The target is N-acetylmuramoyl-L-alanine amidase from Clostridium, possibly a single domain of it.

Target sequence: MKIAIDLGHGCSPDRGAVGIIAEETIINNVGKLVISKLKGLGHTVIETRPVAAACVTDALEQRTNKANFESVDLFASIHANAGGGIGSEVFTYRGKELEQARAVLNNLVNLGFKNRGIKSNNLYVTGHTNAPSMLIEICFIDTQSDIDLYNSIGAENIADAIVKGLVGQTVTNTKGYIVTGYLPNGYRGNNEFEGIDLEYVLSYFEGVRCYAKADSKGVWIETQILPYSKCLELKNILGSWFYAIK

Starting nanobody, numbered sequentially: DVQLVESGGGSVQAGGSLRLSCAASGKITDRTLMGWFRQAPGKEREGVAAGVSRYGTTYYADSVKGRFTVSLDNAENTVYLQMNSLKPEDTALYYCAAEVILSYYSDVPLPRFYWGQGTQVTVSS

Predicted starting complex, target first:
């Protein structure tokens, strides 16, 4: 599936609200994990937050124009709420029921957030995308009970809830380890070398303890147990050397 | 209504260049997303390059970044595609497209594209 993930705000002049915690902080903490988890599940992710914008209108147009240019299958904007309310809500185009929006909301509610329902507003991003679209308000940044719950649940579990709703799949592991495939022979530009250039291979695993494993077919790397988000990061770094997260 | 007329397609050797033009008429503004899509035989139509003239924002498929340049001329309501370092895999029917901006409260899907008739680009090895 090709999915647009719109990390709300985060582009001058649009910085978002500030409460007990900045909205942008929650968006980045959860949203970057959502992106990483979707990529790890084999989905194509189009990130729509602009690098730069002339004004707020330009920023909003860039988000939707990118999604429409890329012909995405689904659009999800990730936000956190302000204004003294409590709980999670999801906005859709004209408040229409969208299976993925309902699933995301239900999963957030199952984590303990109060259910505020599927809602409608004249939101630019849901009104200007071709794809089925939603805007997710995770919790209220200015309500202590919501922030306590956010901190207690953790961004990893919130991201899992969102991902499961978007694609009906989940990363249930909070930790794992990387397994590479059989490593190619060679030594830094000498393909006739019949051994493994371990120093070169390990340069891809900065700060990670690794174990070299072998059988009659070859040699591969397994890592120490890592946070799952670090495993997804390493998967992207390793490319064709990646075999599995276990 | 918007009418889009492409020109500049043709045949070229790999490594060569072509420049496509698309003249637009009708309800086009400097906030309209305009650009180019392509469709190779047996493949789905894909975005190639597009932009919005008011802000100068541009979008490119990864496969064409650094080789293709989209530009817009507001005065002539014309969008161009400069295609350099052409490869055989760039062979396709190239469509000019302009985003339709309908009322927020319309029952029709939003947004949609108007499409030109297409111009063939063929890159021989």
């Amino acid at each position: 599936m090709k999915i647009a993930i719109d990390l709300g705000h985060g582009c001058s002049p649009d910085r978002g609200a500030v409460g007990i915690i900045a909205e942008e902080t929650i968006i980045n903490n959860v949203g970057k994990l959502v992106i990483s988890k979707l990529k790890g599940l084999g989905h194509t992710v189009i990130e729509t937050r602009p690098v730069a914008a002339a004004c707020v209108t330009d920023a909003l147009e860039q988000r939707t124009n990118k999604a429409n240019f890329e012909s995405v299958d689904l659009f999800a904007s990730i936000h956190a709420n302000a204004g003294g309310g409590i709980g999670s809500e999801v906005f859709t185009y004209r408040g229409k029921e969208l299976e993925q929006a309902r699933a995301v909301l239900n999963n957030l509610v199952n984590l303990g957030f109060k259910n505020r329902g599927i809602k409608s507003n004249n939101l630019y991003v849901t009104g200007h995308t071709n794809a089925p679209s939603m805007l997710i308000e995770i919790c209220f940044i200015d309500t202590q009970s919501d922030i306590d719950l956010y901190n207690s649940i953790g961004a990893e579990n919130i991201a899992d809830a969102i991902v499961k709703g978007l694609v009906g799949q989940t990363v249930t592991n909070t930790k794992g380890y990387i397994v590479t495939g059989y490593l190619p022979n060679g030594y830094r530009g000498n393909n006739e070398f019949e051994g493994i250039d371990l120093e070169y291979v390990l340069s891809y695993f900065e700060g990670v303890r690794c174990y070299a494993k072998a059988d009659s077919k070859g040699v591969w790397i397994e890592t120490q147990i890592l946070p799952y988000s670090k495993c997804l990061e390493l998967k992207n770094i390793l490319g064709s050397w990646f075999y599995a997260i276990k | 209504d918007v009418q889009l007329v492409e020109s500049g397609g043709g045949s070229v050797q790999a490594g060569g260049s072509l420049r496509l033009s698309c003249a637009a008429s009708g309800k086009i503004t400097d906030r309209t997303l305009m650009g180019w899509f392509r469709q190779a035989p047996g493949k789905e139509r894909e975005g190639v390059a597009a932009g919005v003239s008011r802000y100068g924002t541009t979008y490119y498929a990864d496969s064409v970044k650094g080789r293709f340049t989209v530009s817009l001329d507001n005065a002539e309501n014309t969008v161009y595609l400069q295609m350099n370092s052409l490869k055989p895999e760039d062979t396709a029917l190239y469509y000019c497209a302009a985003e339709v901006i309908l009322s927020y409260y319309s029952d029709v899907p939003l947004p949609r594209f108007y499409w030109g008739q297409g111009t063939q680009v063929t890159v021989s090895s």

Every structure and binding outcome here is a computer prediction, not a measurement.

## Round 1: Arg31

Problem: What does p.Arg31Ile do in the nanobody's CDR1?

Solution: It is predicted to weaken binding. Arg31 forms a salt bridge with target Glu61, which isoleucine cannot replace, and the variant has no reliable pose. The parent sequence stays.

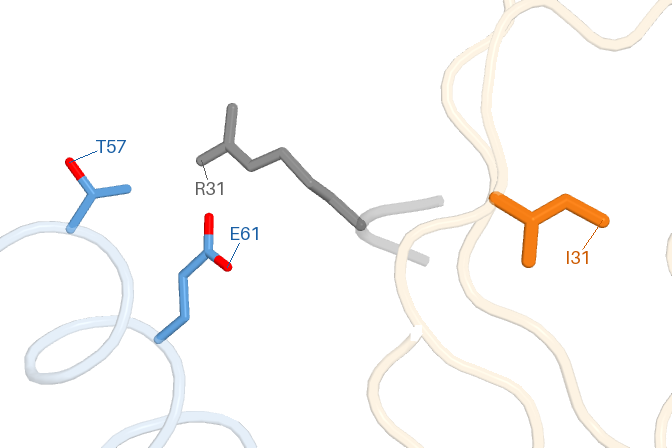
p.Arg31Ile near target Thr57 and Glu61, with the old side chain gray, the new orange and the target blue. The close-ups each come from a single predicted structure, whose polar contacts are dashed; the text follows the consensus of the predictions, so the two can differ.

## Round 2: Val52

Problem: How does p.Val52Ser fare in CDR2?

Solution: The predicted effect is positive, making this the parent sequence. Valine only grazes target Asn65, whereas serine's hydroxyl hydrogen-bonds to target Glu61.

The nanobody also repositions. Its Thr32 now rests against Glu61 and makes a backbone hydrogen bond to Asn65, while its Arg54 takes over the Glu61 salt bridge from Arg31. Nanobody Tyr105 loses a backbone bond to target Arg94 and its packing against target Asn122.

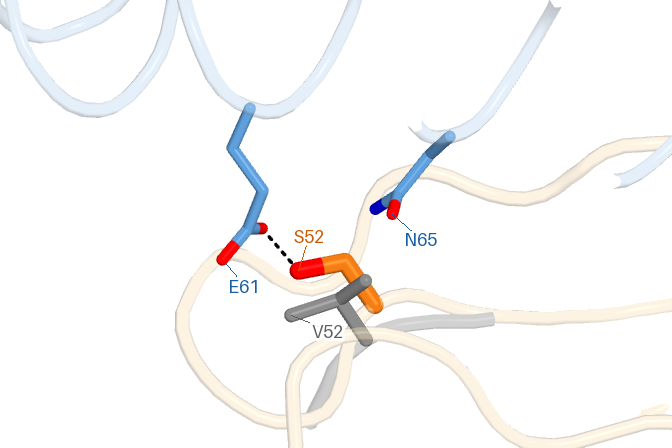
p.Val52Ser with target Glu61 and Asn65.

## Round 3: Ser106 and Pro109

Problem: What happens with p.Ser106Asp and p.Pro109Asn in CDR3?

Solution: The pair comes out ahead in the prediction and is carried forward. Position 106 has no stable contact before or after, position 109 loses a faint touch on target His128, and nanobody Val108 leaves target Asn122. These contacts do not explain the gain.

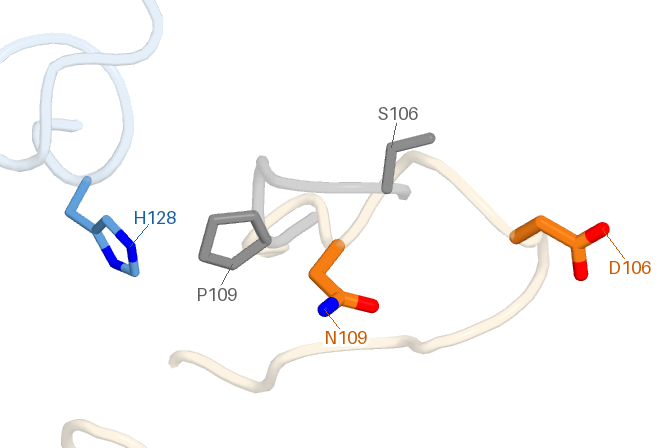
p.Ser106Asp and p.Pro109Asn with target His128.

## Round 4: Phe113

Problem: What follows from p.Phe113Ala in CDR3?

Solution: It is computed to be strongly unfavorable. The phenyl ring lies against target Asn68 and Asn130, a surface that alanine's methyl group probably cannot cover. No dependable pose emerges.

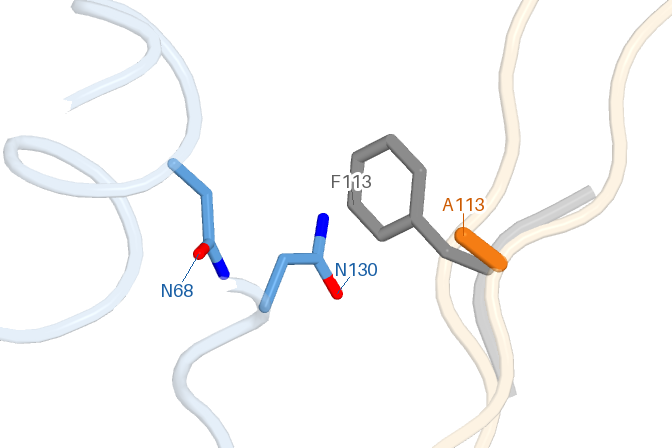
p.Phe113Ala with target Asn68 and Asn130.

## Round 5: Pro111

Problem: How does CDR3 respond to p.Pro111Val?

Solution: Binding is predicted to weaken sharply. Proline sits against target His128, while the valine variant cannot be placed with confidence. Both residues are nonpolar, so proline's shape or its restraint on the backbone may be what matters.

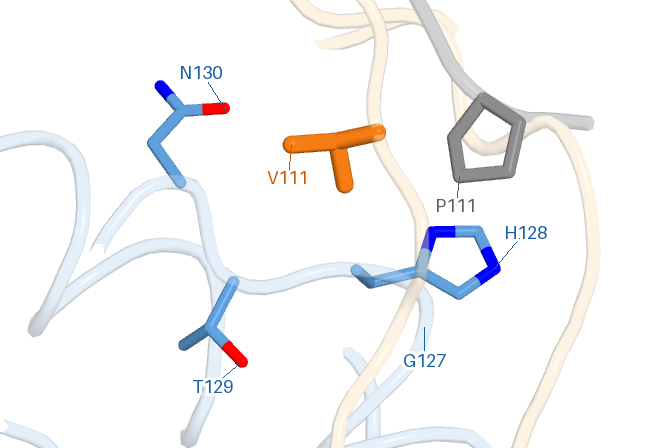
p.Pro111Val with target residues Gly127 to Asn130.

## Round 6: Ala50, Ser52 and Pro111

Problem: What comes of p.Ala50Trp and p.Ser52Tyr in CDR2 with p.Pro111Leu in CDR3?

Solution: The trio falls far behind in the prediction, without a reliable pose. In the parent sequence, these positions meet target Phe69, Glu61 and His128, respectively. Larger side chains may crowd the interface, though no single mutation can be blamed.

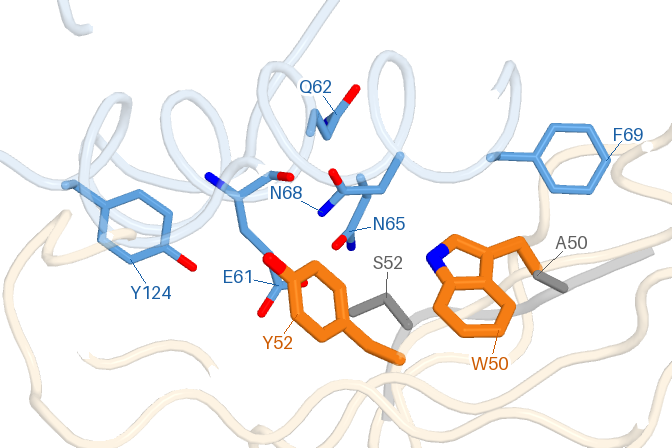
p.Ala50Trp and p.Ser52Tyr with target residues including Glu61, Asn65 and Phe69.

## Round 7: Ser52

Problem: What is the effect of p.Ser52Asp in CDR2?

Solution: The predicted effect is strongly negative, and the pose is uncertain. Serine donates a hydrogen bond to target Glu61. Charged aspartate cannot, and would probably repel the glutamate.

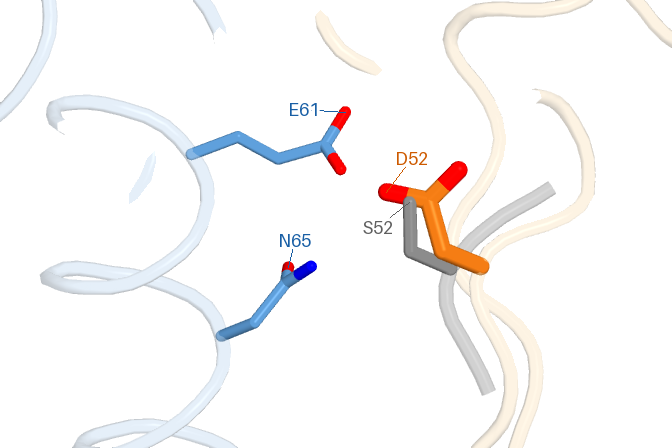
p.Ser52Asp with target Glu61 and Asn65.

## Round 8: Leu33 and Tyr55

Problem: How do p.Leu33Ser in CDR1 and p.Tyr55Arg in CDR2 fare?

Solution: Together they are computed to be very unfavorable, with no trustworthy pose. Leu33 leans on target Asn65, and Tyr55 covers target Cys55, Thr57, Asp58 and Glu61. Arginine might seem suited to those acids, but lost packing at either position may outweigh any attraction.

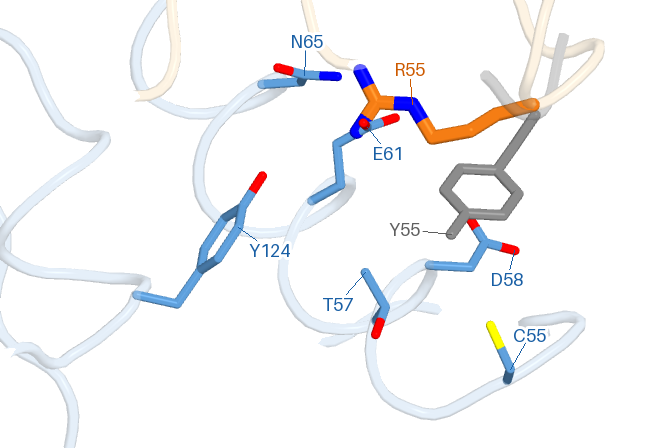
p.Tyr55Arg with target residues including Cys55, Asp58 and Glu61.

## Round 9: Tyr55

Problem: What does p.Tyr55Pro do in CDR2?

Solution: It is predicted to weaken binding greatly. Proline holds none of tyrosine's contacts, and the hydrogen bonds from nanobody Thr32 and Ser52 disappear too. Nanobody Asp106 gains a backbone bond to target Arg94, and Val108 meets target Tyr93, but these apparently cannot compensate.

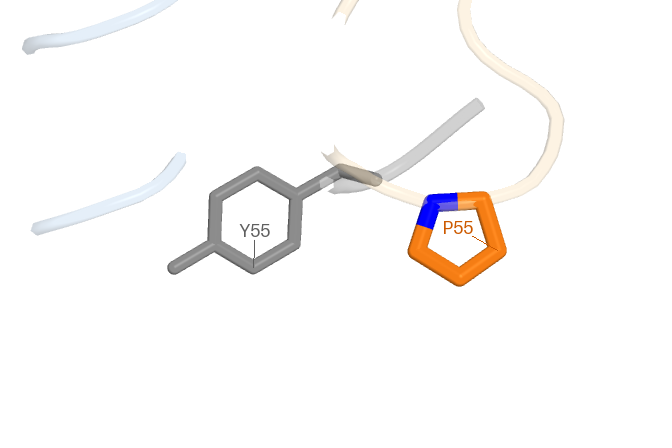
Close-up of p.Tyr55Pro.

## Round 10: Thr57 and Pro111

Problem: What happens with p.Thr57Ile in CDR2 and p.Pro111Ala in CDR3?

Solution: This variant comes out far behind in the prediction and has no dependable pose. Nanobody Thr57 only brushes target Asp58 and Gln62. Removing proline from target His128 is the likelier cause, given round 5, but the effects are not separated.

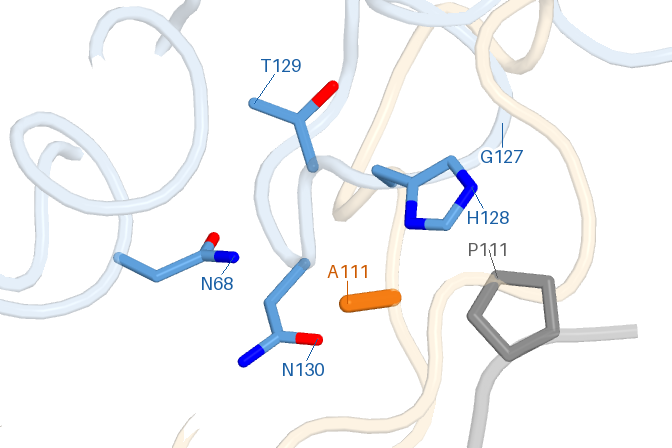
p.Pro111Ala with target residues including Asn68, His128 and Asn130.

## Round 11: Ser52 and Pro111

Problem: What does p.Ser52Thr in CDR2 do alongside p.Pro111Val in CDR3?

Solution: The predicted effect is heavily negative. Valine does reach target His128 here, but threonine, despite its hydroxyl, misses target Glu61 and only skims Asn65.

In the shifted pose, contacts from the starting design return, including nanobody Arg31's salt bridge. Meanwhile, nanobody Thr32 loses its backbone bond and Phe113 leaves target Asn130. Touching His128 is evidently not enough.

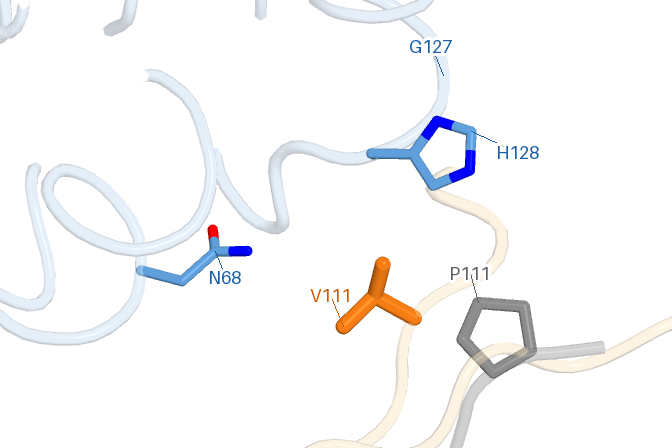
p.Pro111Val with target Asn68, Gly127 and His128.

## Round 12: Tyr59

Problem: How does p.Tyr59Pro fare in CDR2?

Solution: It is computed to be highly unfavorable, leaving the pose unresolved. Tyrosine spans Asn65, Lys66 and Phe69 on a target helix. Proline lacks that reach and may also distort the nanobody's backbone.

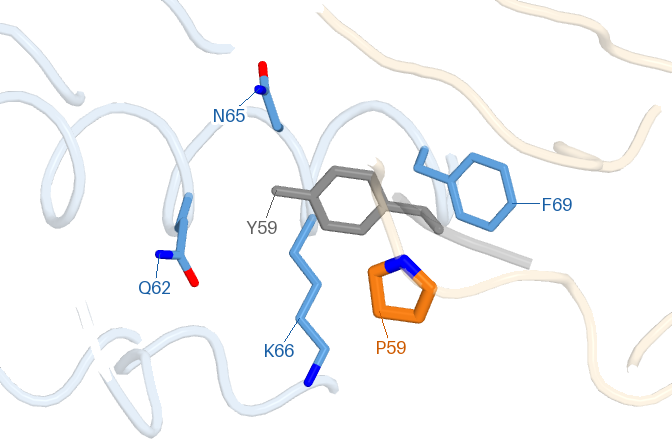
p.Tyr59Pro with target Gln62, Asn65, Lys66 and Phe69.

## Round 13: Ser52, Arg54 and Leu110

Problem: What follows from p.Ser52Phe and p.Arg54Asn in CDR2 with p.Leu110Asn in CDR3?

Solution: Predicted binding weakens markedly, with no credible pose. The CDR2 mutations remove the hydroxyl and positive charge that engage target Glu61. That plausibly matters more than Leu110's light contact with target Tyr93 and Arg94.

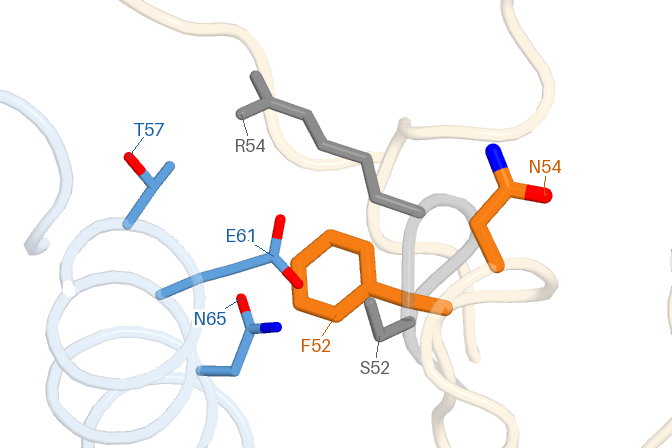
p.Ser52Phe and p.Arg54Asn with target Thr57, Glu61 and Asn65.

## Round 14: Arg54

Problem: What is the effect of p.Arg54Gly in CDR2?

Solution: It lands far behind in the prediction. The salt bridge to target Glu61 gives way to a marginal contact, the pose moves, and nanobody Ser52 loses its bond to Glu61. Arginine may help hold its neighbor in position.

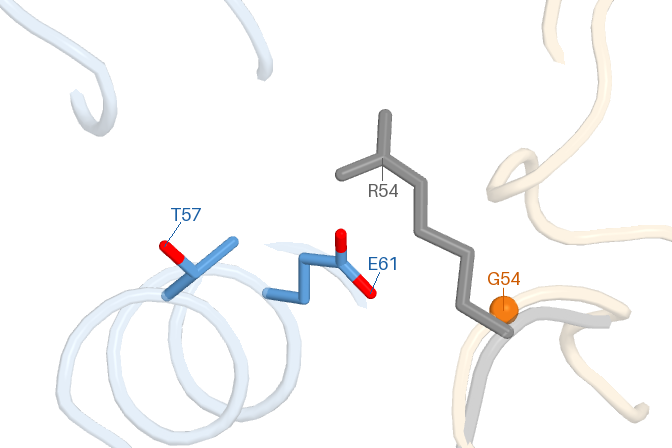
p.Arg54Gly with target Thr57 and Glu61.

## Round 15: Thr32 and Glu99

Problem: What comes of p.Thr32Asp in CDR1 and p.Glu99Ser in CDR3?

Solution: The pair is computed to be strongly unfavorable. Asp32 loses threonine's contacts with target Glu61 and Asn65, perhaps through charge repulsion. Ser99 gives up glutamate's hydrogen bond and packing with target His128, merely grazing Asn68 and Asn130. As the pose shifts, nanobody Arg31 regains its salt bridge, but Ser52 releases Glu61 and framework Phe37 leaves target Phe69.

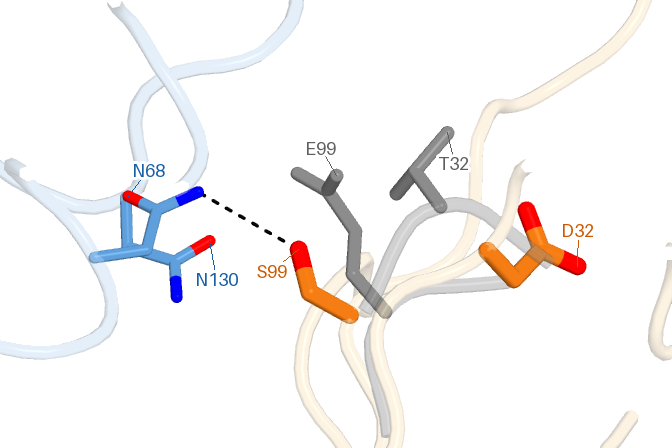
p.Thr32Asp and p.Glu99Ser with target Asn68 and Asn130.

## Round 16: Arg54, Tyr55 and Thr57

Problem: How does CDR2 respond to p.Arg54Lys, p.Tyr55Val and p.Thr57Trp?

Solution: The predicted effect is severely negative, and no reliable pose is found. Lysine keeps the charge that pairs with target Glu61, but valine lacks tyrosine's broad face, and tryptophan adds bulk near target Asp58 and Gln62. Any of them could contribute.

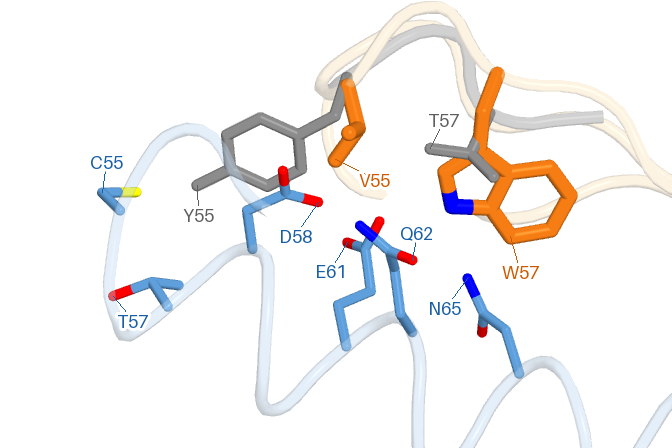
p.Tyr55Val and p.Thr57Trp with target residues including Cys55, Asp58 and Gln62.

## Round 17: Glu99, Val108 and Asn109

Problem: What happens with p.Glu99Gln, p.Val108Gly and p.Asn109Val in CDR3?

Solution: They are predicted to strengthen binding and are kept. Glutamate hydrogen-bonds to and rests against target His128, while glutamine bonds to that residue's backbone. Its neutral amide, both donor and acceptor, may suit the site better. Positions 108 and 109 have no lasting contacts before or after, but could affect loop shape, so the credit belongs to the set.

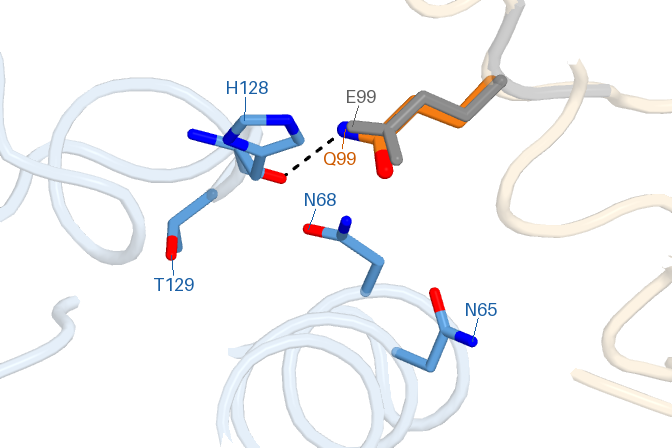
p.Glu99Gln with target Asn65, Asn68, His128 and Thr129.

## What the target wants

The best design combines p.Val52Ser, p.Glu99Gln, p.Ser106Asp, p.Val108Gly and p.Pro109Val. It comes out far ahead of the start in the prediction, with a confidently modelled interface.

Final sequence: DVQLVESGGGSVQAGGSLRLSCAASGKITDRTLMGWFRQAPGKEREGVAAGSSRYGTTYYADSVKGRFTVSLDNAENTVYLQMNSLKPEDTALYYCAAQVILSYYDDGVLPRFYWGQGTQVTVSS

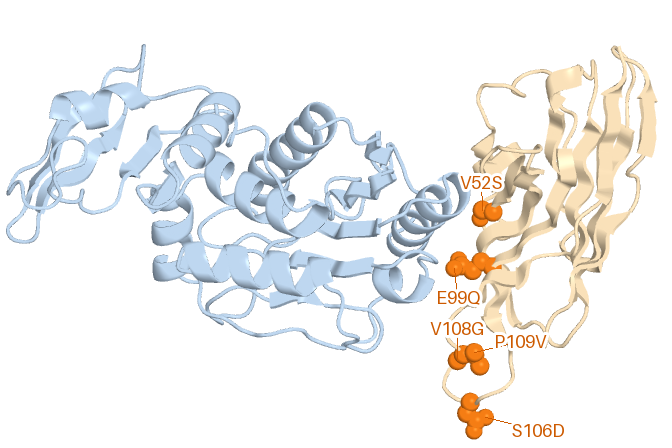
The final complex, with the target pale blue, the nanobody pale orange and side chains differing from the start as orange spheres.

Around target Glu61, the predictions favor a small hydrogen-bond donor, serine, at nanobody position 52, with Thr32 alongside. They also favor keeping Arg54, although its salt bridge is not among the final design's main contacts. Along the same face of the target, they keep nanobody Tyr55 over Cys55, Asp58 and Glu61, and Tyr59 across Asn65, Lys66 and Phe69. Nonpolar nanobody residues complete the surface, with Leu33 on Asn65, and Phe37 and Ala50 on Phe69.

Near target His128 and Asn130, the predictions favor nanobody Pro111, an aromatic ring at 113 and, as part of a combined change, glutamine at 99. Positions 106, 108 and 109 accept the substitutions tried.

The predictions argue against acidic side chains facing Glu61, proline in place of either interface tyrosine, trimming Phe113 and replacing Pro111. Added bulk at 50 or 52 also looks risky, though it appears only in combinations.